# Side-chain edits in a minibinder against a cyanobacterial DUF2294 protein

A methionine lay at the middle of the binding site on the target, a DUF2294 domain-containing protein from Cyanophyceae. Its flexible, nonpolar side chain belonged to a mostly helical surface where leucines and phenylalanines mixed with polar and charged residues. The binder was a 75-residue helical miniprotein.

Target sequence: MQEKLKPTCAQLEQTLSQRVDDFWHTHLGHHPSKVTCQILGDKIAIVIDNSVTQPEQFLADSGKGNLVERMRFNLDKAIHQQLQNLIEEVVDIPVIDLMLHSSLETSRTSSIVVLAAVPMTRNPSALPQEQQQTDSG

Starting binder: SDITDEDLQLVDDTMDYAKNADFDSAEDKYNQFAKQAKKVAKAARTPAEKTLARLYEAILLLLKIYFDIFKLLAQ

A model of the two together, with the target as the first chain:
């Protein structure tokens, strides 16, 4: 008997969205207004609305975009690695590529993620009573 | 008025030390910059000086984020 249901695709998407939001809050000190994650076969699309922090926006608006870019050059590599680890923890599939881009103008950050395989998910139409039965002992 | 080259060097030093996982040296440079930011904020009177204080404060906040993320990555 299997002891737990596999997640649905929608459940994985919700877990990913929550984990990305938690990362932004914990490590960037900023709550995005919305995090959308969509799994498309062996790819994931992630969009983070209101992703740019107030200090970043202030510096960019103050003519210090060059300084922001210098700080971000290595910071983006660290964020990239942390997102890769987070995604692998949630979907249990290796990430083989992760592209990350931010728009200061619209305060959005997006990523396209390529997985090594399609995540194993439960059919959304399957009802929970299709779980393995336990021995009544 | 603008961030001085000397203070900008503290920012660059902090980032370089943190990138190389020398967090003790990075923290020392960070604290030196934070001291400058505090000094600039206390001295600010004119609108231009207040804008400079906000600039230092924004840099300090981003530098803290930078330091903490590299510390996390090094674990």

All structures and outcomes described here were computed, and none was measured.

In the starting model, binder helix 3 ran across the site, from target F58 and L59, past that methionine, M71, to target H27 and Q82. Helix 1 lay alongside, placing binder L8 against target L67 and binder M15 against target M71. Binder D2 and D12 formed salt bridges with target K64 and R70, respectively. Each variant was built on the best design so far, the incumbent, and compared with it.

## 1. K19->G/L62->P

The first variant combined K19->G in helix 1 with L62->P in helix 3, and it ranked far lower than the start. Binder L62 had rested against target P55, E56, L59 and M71, whereas proline reached only P55 and M71. Binder K19 had just grazed target N74, and glycine made no lasting contact. Both new residues can destabilize a helix, but the predicted loss could not be assigned to either alone. The start remained the incumbent.

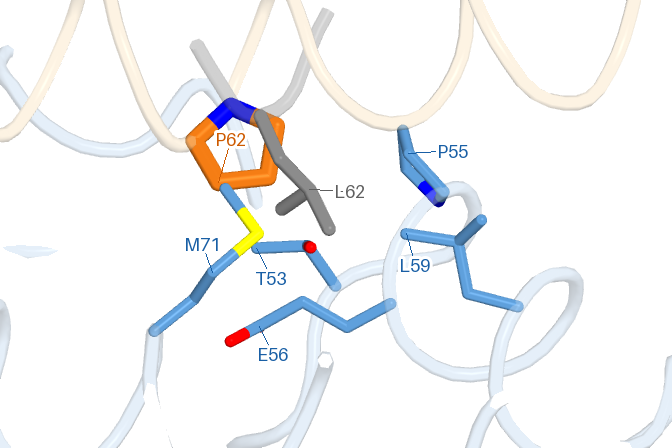
Binder edit L62->P, with the old side chain in gray, the new one in orange, and target T53, P55, E56, L59 and M71 in blue. In every panel, a dashed line is a polar contact in that particular model; the discussion ignores those that don't recur across predictions.

## 2. L61->R

L61->R, in helix 3, left the ranking about where it was and was not kept. Arginine leaned on target P55 as leucine had, presumably through the nonpolar stem of its side chain. Elsewhere, binder Y66 gained a hydrogen bond to target N74, while binder I69 lost touch with target H27.

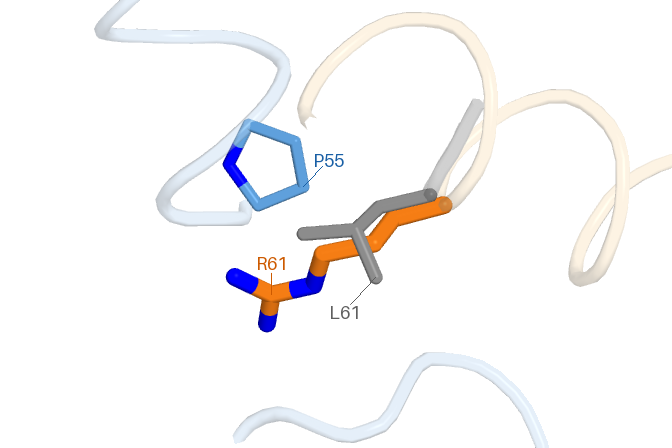
Binder edit L61->R beside target P55.

## 3. I65->R

One turn along the helix, I65->R underperformed in silico and was dropped. Isoleucine had made a nonpolar contact with target L28. Arginine instead hydrogen-bonded to the backbone of target L28 and G29 and lay against T53.

Other contacts appeared, including hydrogen bonds from binder K19 and Y66 to target N74 and E56, but binder L55, A58 and I69 came away from target F58, P55 and H27, respectively. The new polar bonds probably did not repay the disturbed packing and the cost of drawing a charge out of water.

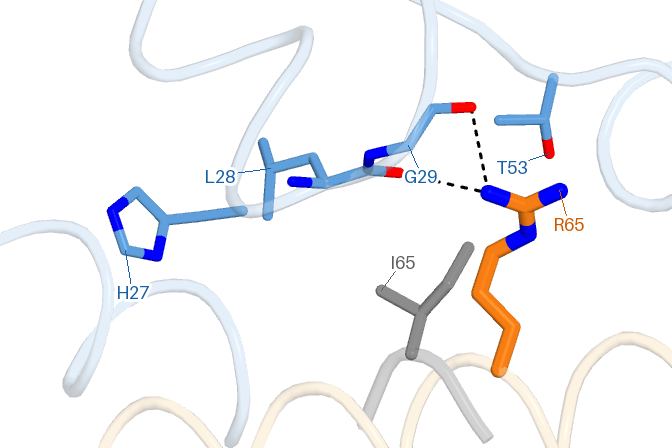
Binder edit I65->R with target H27, L28, G29 and T53.

## 4. I69->L/L73->N

Toward the end of helix 3, the pair I69->L/L73->N ranked higher and became the incumbent. Binder I69 had touched target H27, L28 and L75; leucine, which branches farther from the backbone, met target F23, H27 and A78. Binder L73 had simply rested on target A78 and Q81. Asparagine stayed against target Q81 and hydrogen-bonded to Q82 and the backbone of A78, while its own backbone bonded to Q81.

An amide plausibly suited this glutamine-lined edge better than a hydrocarbon, though either edit could have supplied the predicted gain. It came even though binder K19 now sat near the like charge of target K77.

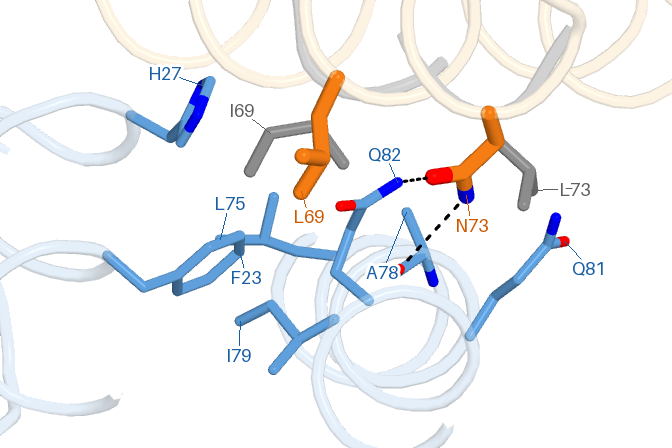
Binder edits I69->L/L73->N among target F23, H27, L75, A78, I79, Q81 and Q82.

## 5. L62->Y/L63->K

Editing two neighbors in mid-helix, L62->Y/L63->K, brought a large predicted loss, and neither was retained. Tyrosine kept the old leucine's contacts with target E56 and M71, added a hydrogen bond to E56, and exchanged target P55 for L75. Binder L63 had helped cover target M71, but lysine found no stable partner on the target. A bulky ring at one position, or a charge replacing nonpolar packing at the other, might have been responsible.

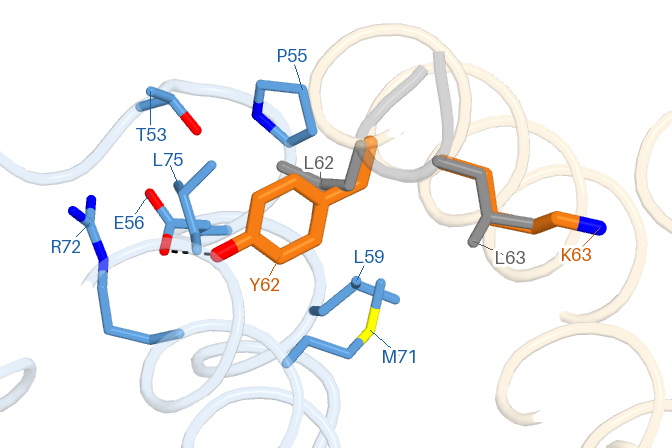
Binder edits L62->Y/L63->K with target residues including P55, E56, M71 and L75.

## 6. D12->S

In helix 1, D12->S made no appreciable difference to the ranking. The salt bridge to target R70 disappeared, and serine put nothing in its place. Target L75 meanwhile changed partners, from binder Y66 to L69. Ion pairs near water often contribute little net energy, which may explain the tolerance. The incumbent kept its aspartate.

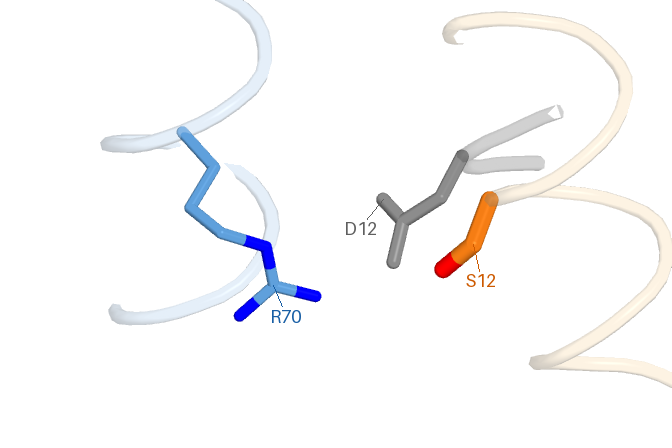
Binder edit D12->S opposite target R70.

## 7. I59->V

The helix 3 variant I59->V ranked level with the incumbent and did not replace it. Binder I59 had contacted target L59 and L67, and valine, one carbon smaller, held only the first. With binder L8 also lying against target L67, the missing contact may have been dispensable.

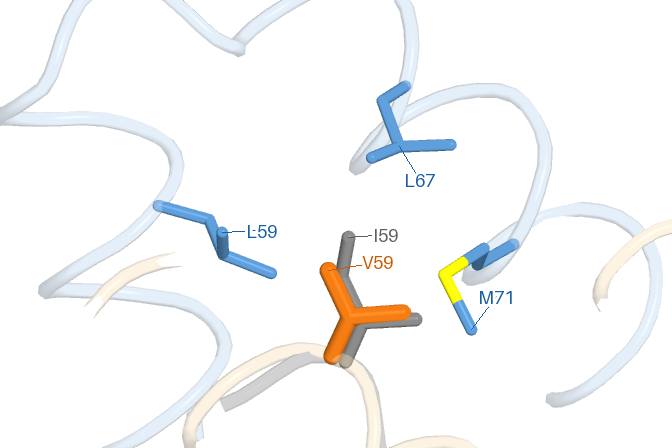
Binder edit I59->V near target L59, L67 and M71.

## 8. L62->G/L69->Y

Together, L62->G/L69->Y were expected to hurt badly, so the incumbent stood. Glycine only skimmed target P55 and M71, where leucine had packed against both and against E56. Binder Y69 retained target F23, H27 and A78, added L75 and I79, and hydrogen-bonded to the backbone of A78 and I79. Among other shifts, binder L55 left target F58 and binder L72 left target Q82.

The tyrosine's extra contacts thus did not secure a better variant. Glycine may have left a gap and loosened the helix, or the ring may have crowded its surroundings; the pair could not separate these effects.

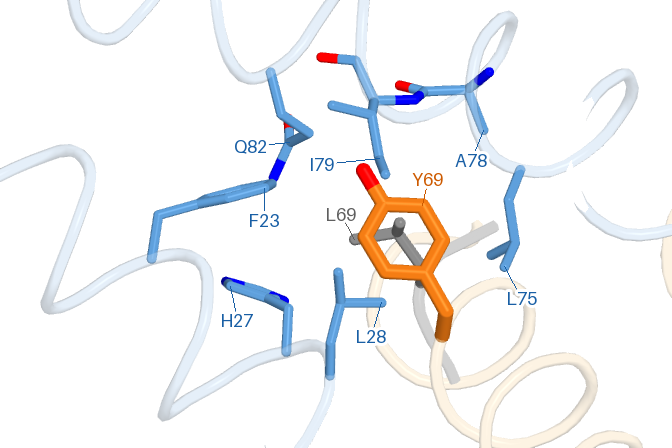
Binder edit L69->Y with target F23, H27, L28, L75, A78, I79 and Q82.

## 9. I3->E/R54->V

I3->E/R54->V, which altered the N-terminal loop and the early part of helix 3, ranked lower and was set aside. Valine still met target F58, as arginine had. Binder I3 had brushed target L67, whereas glutamate held no consistent contact. The salt bridge from binder D2 to target K64 also went, along with the packing of binder L8 against target L67. That pattern suggested a displaced N-terminal segment, without showing which edit had moved it.

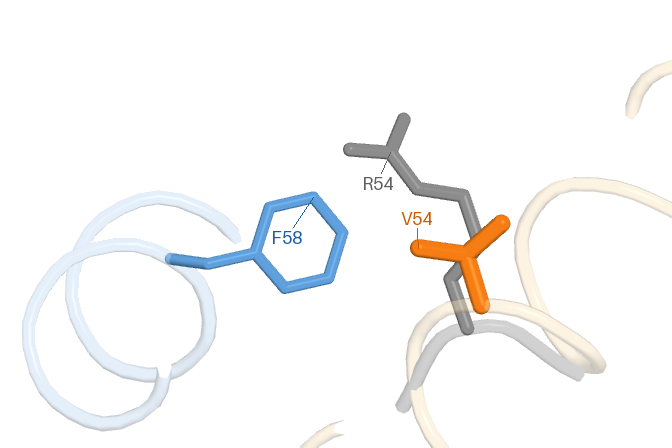
Binder edit R54->V next to target F58.

## 10. L61->M

L61->M was neutral in silico, and leucine stayed. Methionine made the same contact with target P55 as leucine and arginine had. Any of these fairly long side chains seemed able to give the target's proline ring enough nonpolar surface.

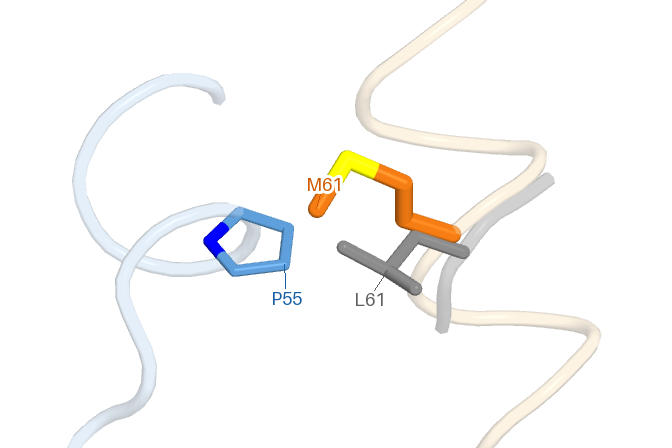
Binder edit L61->M beside target P55.

## 11. Y66->I

With Y66->I in helix 3, the variant outperformed the incumbent in silico and took its place. Tyrosine had by this stage been packing only against target L75, while isoleucine engaged both M71 and L75. Binder V11 also reached target M71, binder A58 reached target F58, and binder K19 no longer lay close to target K77, although binder L62 lost target P55.

A compact aliphatic side chain probably fitted this nonpolar patch better than a ring, letting both helices settle. The incumbent now carried I66, L69 and N73.

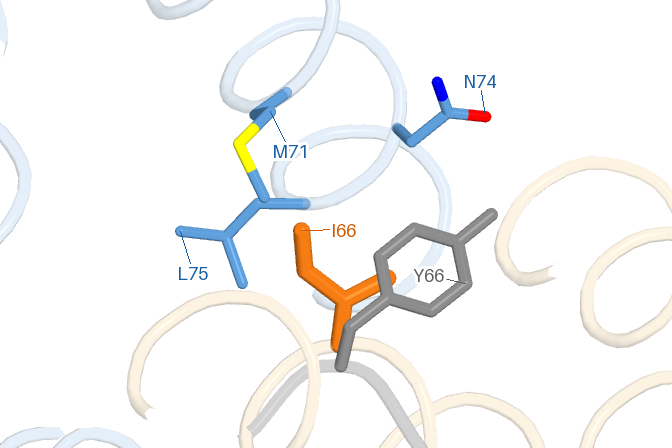
Binder edit Y66->I with target M71, N74 and L75.

## 12. A58->V

A58->V produced neither a predicted gain nor a loss. Alanine and valine both sat against target P55, F58 and L59. There appeared to be room on this turn of helix 3 for the extra methyl groups, but they reached no new partner, and alanine was retained.

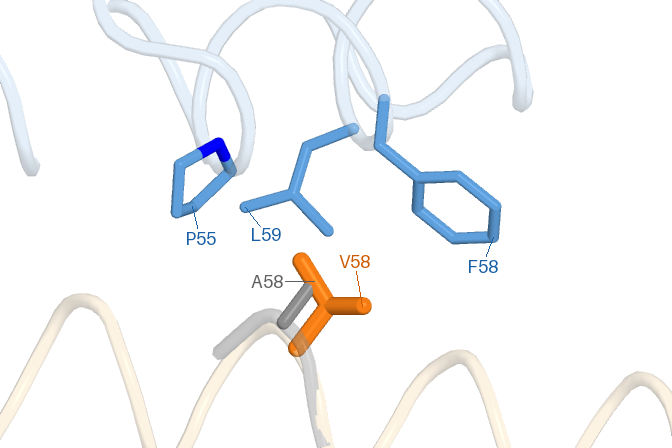
Binder edit A58->V against target P55, F58 and L59.

## 13. I66->W

The single edit I66->W ranked far lower, leaving isoleucine in place. Tryptophan hydrogen-bonded to the backbone of target M71 and lay against N74 and L75, but it gave up the packing against M71. Binder F70 also lost target K77. The indole was probably too bulky here, consistent with isoleucine having ranked above tyrosine as well.

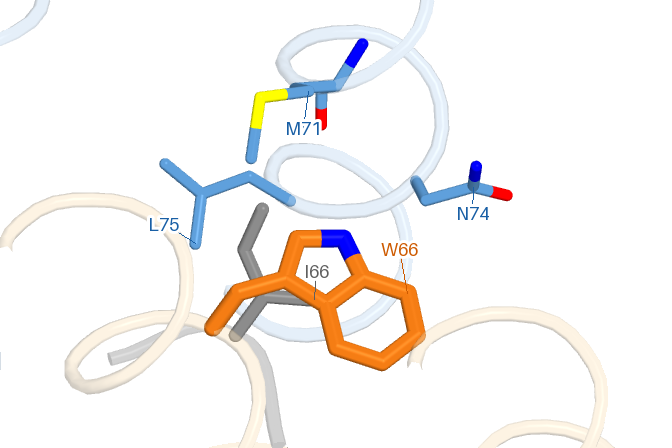
Binder edit I66->W with target M71, N74 and L75.

## 14. L72->F

Near the binder's C-terminus, L72->F ranked much like the incumbent and was not carried forward. Phenylalanine preserved leucine's contact with target Q82 and added H27, while binder L69 picked up target I79. Extra surface at this rim of the site apparently counted for little.

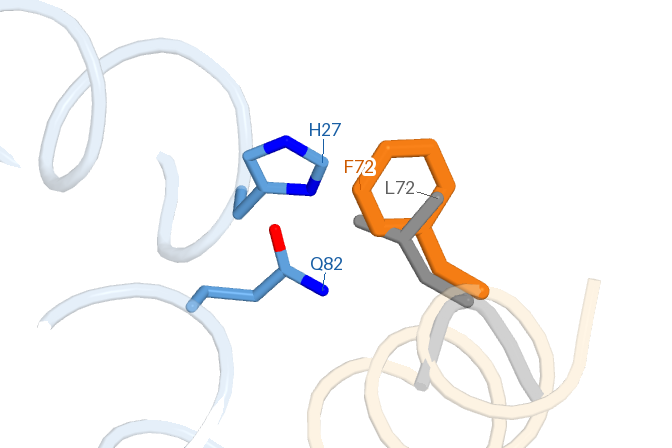
Binder edit L72->F near target H27 and Q82.

## 15. L62->P

Tried alone on the current incumbent, L62->P left the ranking essentially unchanged and was not adopted. Leucine had touched target E56 and M71, and proline touched P55 and M71. Binder I66 gained target N74, while binder V11 lost target M71.

Proline usually strains a helix, and the contacts did not explain its acceptance here. The large predicted loss in variant 1 may have come from K19->G, from the combination, or from the different residues then at binder positions 66, 69 and 73.

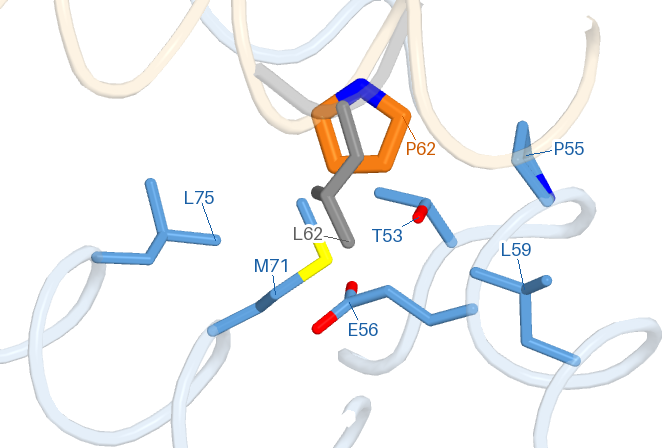
Binder edit L62->P with target T53, P55, E56, L59, M71 and L75.

## 16. N73->D

N73->D was expected neither to help nor to hurt, so asparagine remained. Aspartate kept the hydrogen bond to target Q82 and the contact with Q81, but only packed against A78, whose backbone asparagine had bonded. That backbone bond therefore seemed inessential, with either short polar side chain serving.

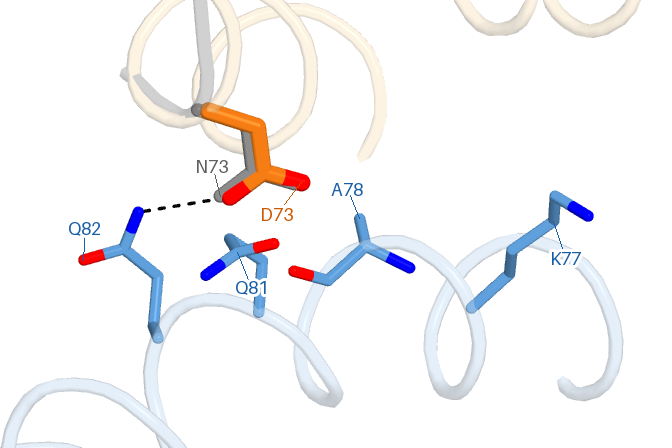
Binder edit N73->D with target K77, A78, Q81 and Q82.

## 17. L55->G/F70->R

L55->G/F70->R changed both ends of helix 3 and ranked about even with the incumbent, which was kept. Binder L55 had lain against target F58 and K64, whereas glycine made only glancing contact with F58 and L59. Binder F70 had covered target N74, K77 and A78; arginine stayed on A78 and hydrogen-bonded to N74. Binder L62 regained target P55, and binder A58 lost target F58. Both edits may have been mild, or their effects may have cancelled.

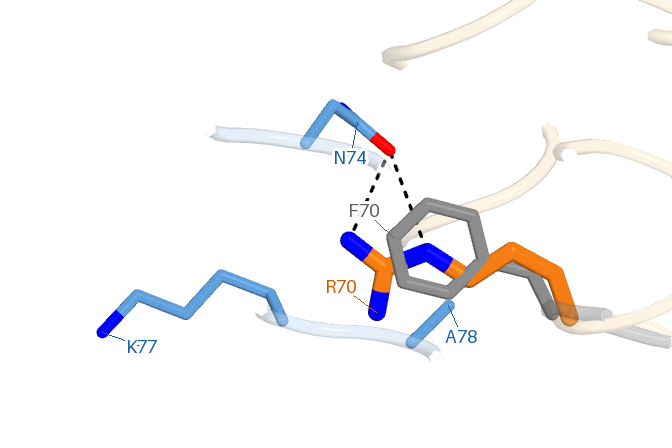
Binder edit F70->R near target N74, K77 and A78.

## The final design and what the target wants

The best design overall was variant 11, carrying Y66->I/I69->L/L73->N. It ranked far higher than the start, and its interface was predicted with confidence.

Final binder: SDITDEDLQLVDDTMDYAKNADFDSAEDKYNQFAKQAKKVAKAARTPAEKTLARLYEAILLLLKIIFDLFKLNAQ

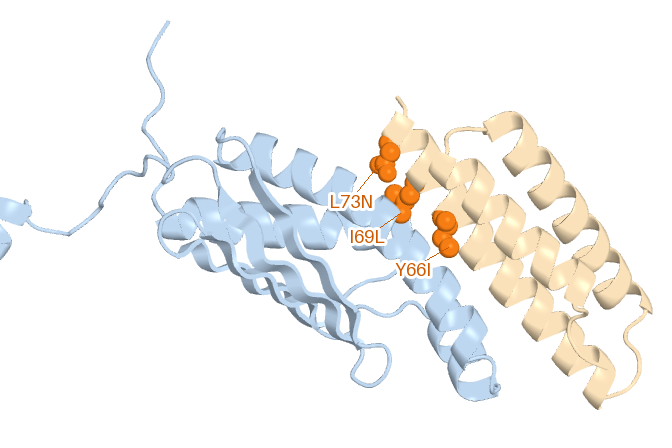
The whole final complex, with the target in pale blue, the binder in pale orange and the side chains that differ from the start as orange spheres.

The predictions favored a helix with a nonpolar face centered on target M71, which binder I59, L62, L63 and I66 surrounded with help from V11 and M15. The clearest preference was for a compact aliphatic side chain at binder position 66, against target M71 and L75. Isoleucine at 65 suited target L28 better than arginine did. Leucine at 69, facing target F23 and H27, was favored jointly with a short polar residue at 73 that could hydrogen-bond to target Q82.

Binder positions 12, 58, 59, 61 and 72 accepted the substitutions tried without predicted benefit. Position 62 remained ambiguous, since it tolerated proline alone but featured in three pairs with large predicted losses. The predictions argued against large aromatics at 66 and arginine at 65 and, less certainly, against lysine at 63 or edits that loosened the N-terminal contacts with target K64 and L67. In the middle of this site, they favored well-fitted nonpolar packing over hydrogen bonds gained at its expense.